# Interface swaps in a nanobody against a DUF3572 protein

The starting design was a 126-residue nanobody, modelled against a largely helical surface of a DUF3572 domain-containing protein from Hyphomicrobiales.

Target sequence: MKGPRGMSPEAAEALAIQALSFLAEDSERLTRFFSVTGLDPAGIREASTAPGFLAGVLAYIASDEALATEFIAAASCSPDDIFRAHTALGGQPWEREIP

Starting design: QVQLVESGGGLVQAGDSLRLSCAASGRGIIILAMAWFRQAPGKEREFVAAIFLFAGSTYYADSVRGRFTISKDNAKNTVNLRMNSLKSEDTAIYYCAASRSADVSRYSSPEFYDYWGQGTQVTVSS

Predicted starting complex, target first:
Amino acid sequence: MKGPRGMSPEAAEALAIQALSFLAEDSERLTRFFSVTGLDPAGIREASTAPGFLAGVLAYIASDEALATEFIAAASCSPDDIFRAHTALGGQPWEREIP
Amino acid sequence: QVQLVESGGGLVQAGDSLRLSCAASGRGIIILAMAWFRQAPGKEREFVAAIFLFAGSTYYADSVRGRFTISKDNAKNTVNLRMNSLKSEDTAIYYCAASRSADVSRYSSPEFYDYWGQGTQVTVSS
Repeated sequence: MKGPRGMSPEAAEALAIQALSFLAEDSERLTRFFSVTGLDPAGIREASTAPGFLAGVLAYIASDEALATEFIAAASCSPDDIFRAHTALGGQPWEREIP
Repeated sequence: QVQLVESGGGLVQAGDSLRLSCAASGRGIIILAMAWFRQAPGKEREFVAAIFLFAGSTYYADSVRGRFTISKDNAKNTVNLRMNSLKSEDTAIYYCAASRSADVSRYSSPEFYDYWGQGTQVTVSS
């Protein structure tokens, strides 16, 4: 099902968790993730519980074409799925009431 | 395609405060860093402040550190620059810039930023 809102929040969260696992399973990916983004490894457990964090993980993967290509293959998803999930987790419009 | 629109510029007196805002919009493009640059007449465009949207880290030019604060409003997808204790030397066109990259080491380089706004004039009179 597609529409102006895109991916369901549940599907978006699942994809973002896959993305985080993808980074964590390879020590070079994980090291570069921290080095490039400047995130503090010591605080990541607490940070990872927020929807904004998961959207950020997807954004990071999308920012690197080679990394995005590897993730798309590993997760059997499409490039558009990364953008849809990112939107669903952090970029959605916040007009709650008036559609 | 990303569009950046600055607002909040104007004429103020030295010592005053002013708040600039930058609204970002676009589809299919994820922005990971936003910054303010400025350009005074006859001078090169110079870095003012940057914020990295994932880590939340902020960076400032020495000339504005302690006086200017950059912040992000996640709900509105805007980045703000609060400018306190303004001086005549702060007179310039202020530009909002945005990058698709998360690389924090490149925050002060204009070449790091993929998208630029049209600018808003800030004039500080004595």

In the binder's CDR1, I30 rested against target A59, F83 and H86, and L32 against target A59. In CDR2, F54 lay in a mostly hydrophobic target patch, with A55 alongside. In CDR3, D103 touched target V36, while V104 formed a backbone hydrogen bond with that residue and touched target T37.

Numbering runs sequentially along each chain and follows no antibody scheme. All structures and binding outcomes described here were computed, not measured. Each round modified the best design so far, called the template.

## 1. Positions 27, 32 and 54

The binder received R to N at position 27, L to N at position 32 and F to I at position 54. R27 had no stable partner, L32 touched target A59, and F54 met target F33, T37, L39, F53, G56, V57 and Y60. Together, the swaps helped predicted binding, and this design became the template.

N27 grazed target W94 and E95, I54 lay against target T37, L39, G56, A59 and Y60, and N32 added a hydrogen bond to the backbone of target A59. That bond plausibly contributed, although this round isolated no swap.

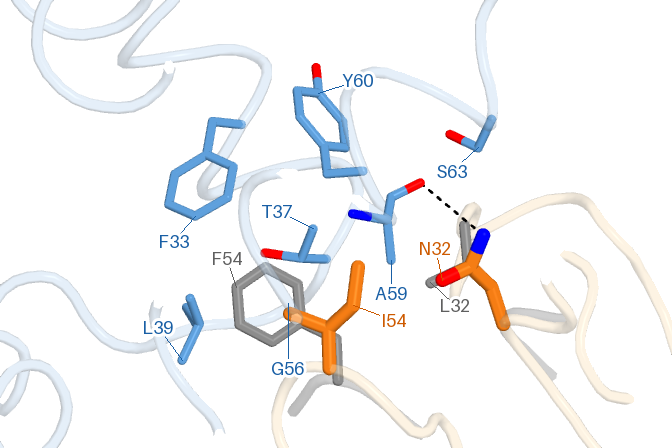
F to I at position 54 and L to N at position 32 near target T37, L39, A59 and Y60, with old side chains gray, new ones orange and target residues blue. Only one of the repeated predictions is pictured each time, with dashes for its possible hydrogen bonds; some don't hold up in repeat predictions, and the text doesn't count them.

## 2. Positions 30 and 31

This round paired I to G at position 30 with I to L at position 31. I30 had touched target A59, F83 and H86, and I31 target W94. The pair pushed predicted binding sharply downward. No reliable complex emerged; glycine may have removed important hydrophobic packing, but L31 could share responsibility.

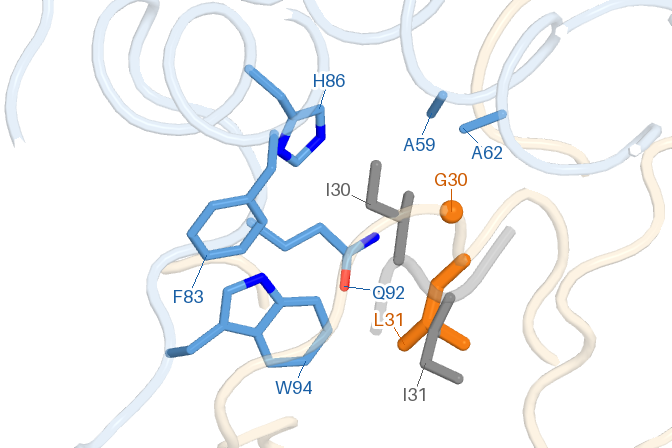
I to G at position 30 and I to L at position 31, near target A59, F83, H86 and W94.

## 3. Positions 26, 27 and 102

The swaps were G to L at position 26, N to S at position 27 and A to S at position 102. G26 had shared a backbone hydrogen bond with target E95, N27 had grazed target W94 and E95, and A102 had brushed target V36, T37, Y60 and S63. In this mutant, predicted binding was diminished.

L26 touched target W94, S27 grazed target E95, and S102 hydrogen-bonded to target S63. Losing the E95 bond and the contact between binder I31 and target W94 probably outweighed the gains.

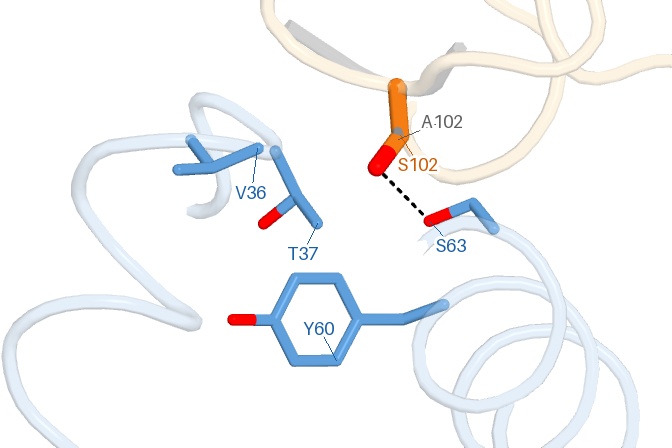
A to S at position 102, near target V36, T37, Y60 and S63.

## 4. Positions 30 and 55

I to M at position 30 accompanied A to M at position 55. I30 had rested on target A59, F83 and H86, and A55 on target L39. After these swaps, the binder was expected to bind more loosely.

M30 traded target F83 for A62, while M55 kept target L39 and reached target A47 and F53. Flexible methionine may have fitted position 30 less snugly than branched isoleucine, though neither swap was tested alone.

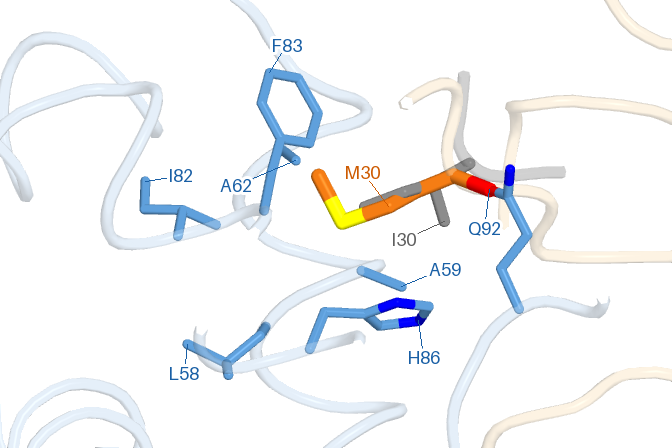
I to M at position 30, near target A59, A62, F83 and H86.

## 5. Positions 26, 30 and 54

This round combined G to H at position 26, I to N at position 30 and I to L at position 54. The old residues had engaged target E95, the target's F83 patch and its L39 patch, respectively. When the swaps were modelled, the complex was greatly destabilized. The binder's placement was uncertain, but polar asparagine may have suited the F83 patch poorly.

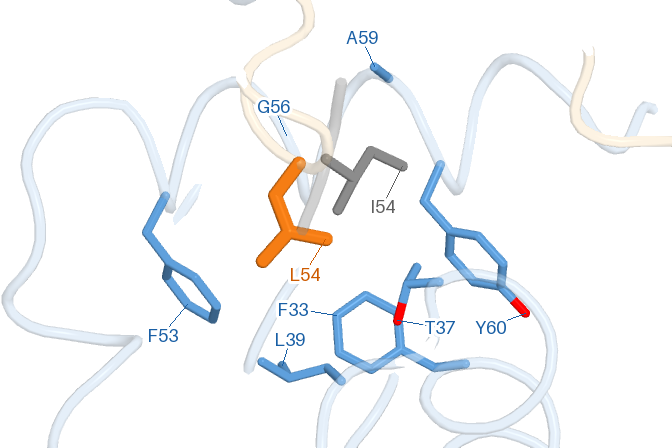
I to L at position 54, near target T37, L39, G56 and Y60.

## 6. Position 52

F to N at position 52 replaced a binder residue with no consistent target contact. The predicted direction for binding was downward.

N52 grazed target V36 and T37, and binder M34 gained target W94, but binder A55 and V104 lost their packing against target L39 and T37, respectively. The phenylalanine may therefore have supported neighbouring loops indirectly.

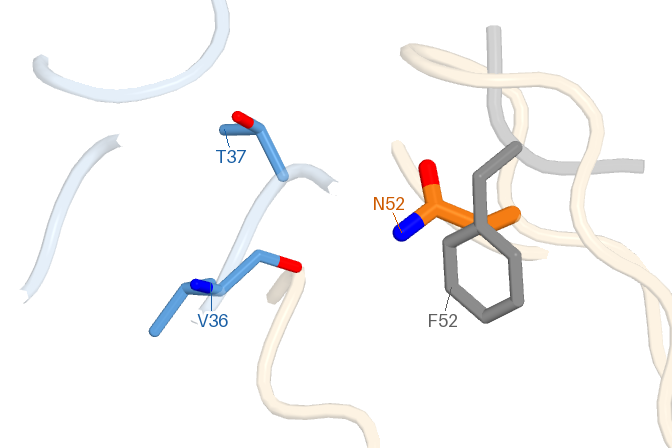
F to N at position 52, near target V36 and T37.

## 7. Positions 30 and 102

Next came I to V at position 30 and A to H at position 102. I30 had occupied the target's F83 patch, while A102 lightly met target V36, T37, Y60 and S63. The pair hurt predicted binding severely. No dependable structure showed why, though valine may have underfilled one site or histidine crowded the other.

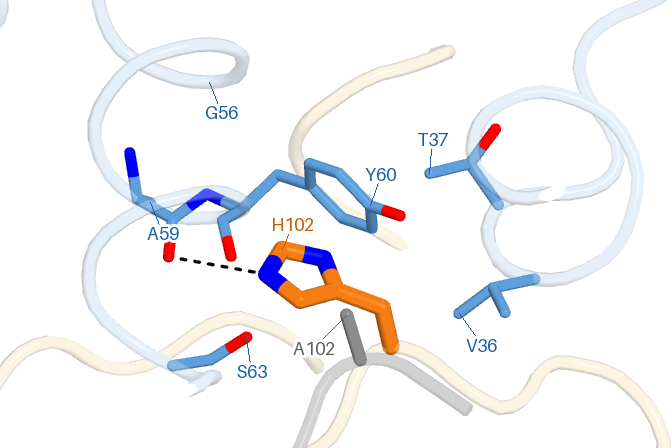
A to H at position 102, near target V36, T37, Y60 and S63.

## 8. Position 102

A to T at position 102 changed only the binder alanine that skirted target V36, T37, Y60 and S63. The swap moved predicted binding downward.

T102 pressed against target Y60 and binder M34 gained target W94, but binder V104 lost both its hydrogen bond to target V36 and its contact with target T37. The added bulk apparently displaced CDR3.

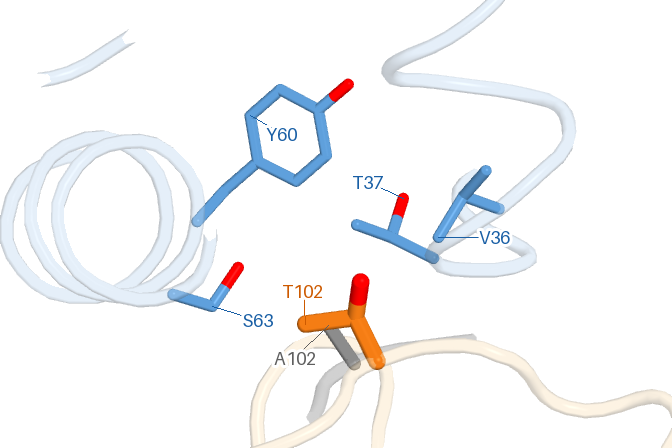
A to T at position 102, near target V36, T37, Y60 and S63.

## 9. Positions 28, 30 and 32

The swaps were G to N at position 28, I to R at position 30 and N to S at position 32. G28 had brushed target F83 and E95, I30 had covered the target's F83 patch, and N32 had hydrogen-bonded to target A59. This mutant's predicted binding was greatly diminished.

Its contacts could not be assigned reliably. Arginine may have been costly to bury, and serine too short to preserve the bond.

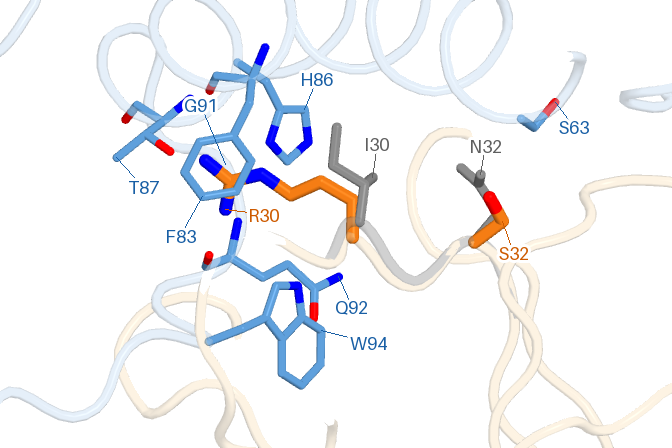
I to R at position 30 and N to S at position 32, overlaid on the template's pose near target S63, F83, H86 and W94.

## 10. Positions 28, 30 and 32 again

G to N at position 28 and N to S at position 32 now accompanied I to E at position 30. The old residues had together met target A59, F83, H86 and E95. Afterwards, the binder was expected to bind far more loosely. It again lacked a trustworthy placement, consistent with either charge being unwelcome at position 30, although the shared swaps could also explain both rounds.

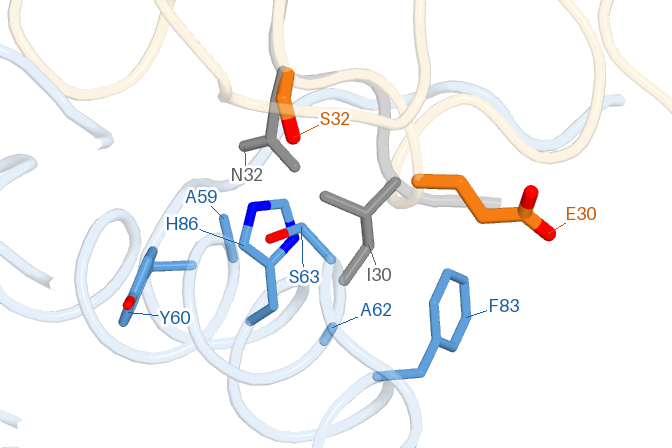
I to E at position 30 and N to S at position 32, overlaid on the template's pose near target A59, F83 and H86.

## 11. Position 54

I to M at position 54 replaced the side chain touching target T37, L39, G56, A59 and Y60. When this swap was modelled, the complex was stabilized, and the variant became the template.

M54 gave up target A59 and Y60 but reached target F33 and F53. Its longer, flexible chain probably fitted well against these aromatic rings.

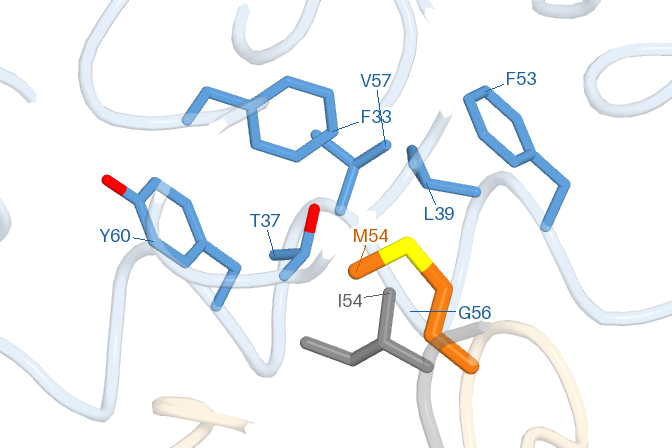
I to M at position 54, near target F33, L39, F53 and Y60.

## 12. Position 32

N to W at position 32 replaced the amide hydrogen-bonded to target A59. The predicted direction for binding was steeply downward. No credible bound arrangement was found; the bulky indole probably could neither fit nor reproduce that bond.

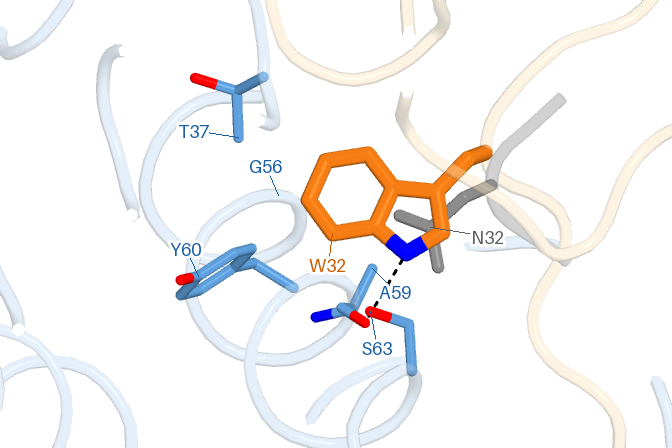
N to W at position 32, near target A59, Y60 and S63.

## 13. Positions 54 and 101

M to I at position 54 came with S to G at position 101. M54 had touched target F33, T37, L39, F53 and G56, while S101 grazed target S63. The pair helped predicted binding and was carried into the template.

I54 resumed its earlier contacts, and G101 still only grazed target S63. This design differed from the round 1 template only by G101, so the glycine evidently supplied the advantage over it. The contacts did not explain why, but CDR3 may have gained useful backbone freedom.

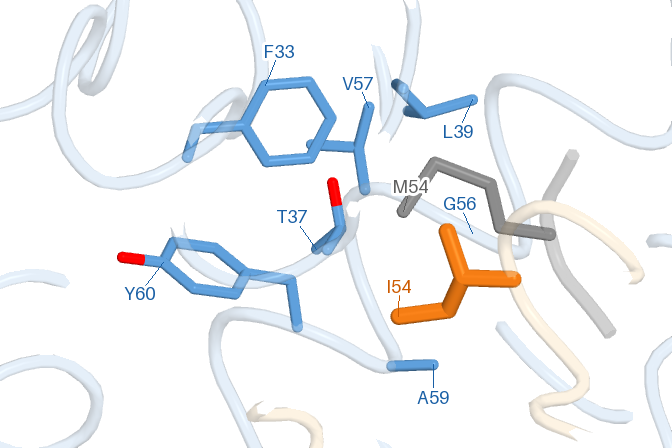
M to I at position 54, near target T37, L39, A59 and Y60.

## 14. Positions 55, 100 and 101

This round combined A to D at position 55, R to L at position 100 and G to R at position 101. A55 had rested on target L39, R100 had brushed target S63 and E65, and G101 had grazed target S63. The combination drove predicted binding far downward.

The binding geometry remained unresolved. A charge beside target L39, lost attraction to target E65 or a stiffer CDR3 could each have contributed.

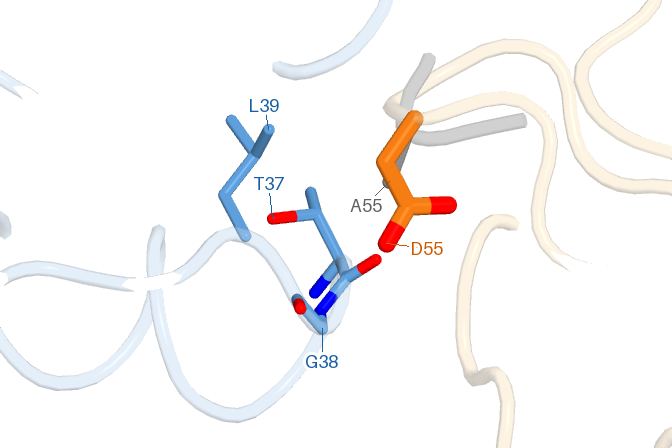
A to D at position 55, overlaid on the template's pose near target T37, G38 and L39.

## 15. Position 32

N to L at position 32 restored the starting residue where asparagine had both touched and hydrogen-bonded to target A59. In this mutant, predicted binding was greatly diminished.

L32 still touched target A59 but made no hydrogen bond, and binder I54 lost contact with that alanine. Since the two side chains are similar in shape, the amide's bond was probably the important difference.

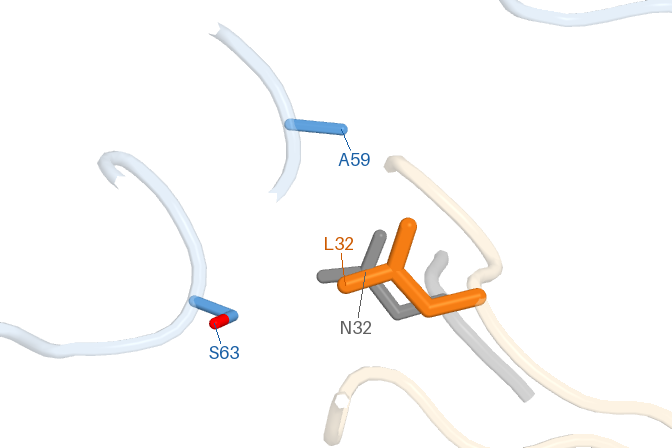
N to L at position 32, near target A59 and S63.

## 16. Positions 30 and 54

I to R at position 30 and I to N at position 54 replaced the side chains on the target's F83 and L39 patches. After both swaps, the binder was expected to bind much more loosely. It could not be placed with confidence, plausibly because both hydrophobic patches now faced polar groups.

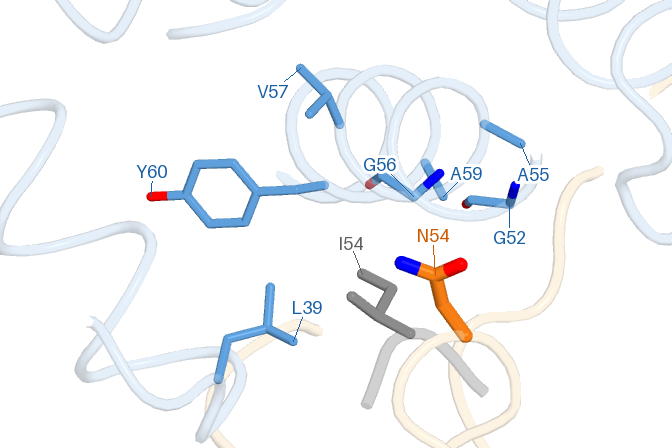
I to N at position 54, overlaid on the template's pose near target L39, G56, A59 and Y60.

## What the predictions favored

The round 13 design was best overall, with a confidently modelled interface and far better predicted binding than the start. It carried R to N at position 27, L to N at position 32, F to I at position 54 and S to G at position 101.

Final design: QVQLVESGGGLVQAGDSLRLSCAASGNGIIINAMAWFRQAPGKEREFVAAIFLIAGSTYYADSVRGRFTISKDNAKNTVNLRMNSLKSEDTAIYYCAASRGADVSRYSSPEFYDYWGQGTQVTVSS

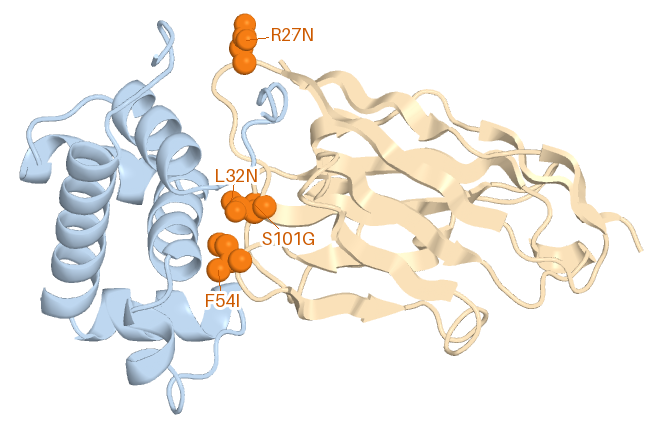
The final complex, with the target pale blue, the binder pale orange and side chains differing from the start as orange spheres.

The predictions favored two hydrophobic anchors with a polar link between them. Binder I30 covered target A59, F83 and H86, binder position 54 filled the target's L39 patch, and binder N32 hydrogen-bonded to the backbone of target A59. Methionine outperformed isoleucine at position 54 alongside S101, but was never tried with G101.

Around this core, binder I31 and N77 engaged target W94, binder K72 and N74 met target Q92, and binder A55 touched target L39. Binder D103 and V104 held target V36, with small residues favored nearby: glycine at position 101 and alanine at position 102.

The predictions argued against trading binder N32 for a hydrophobic residue, enlarging binder A102 or replacing binder F52 with asparagine. They also disfavored every design that lost binder I30, although that residue was never swapped alone.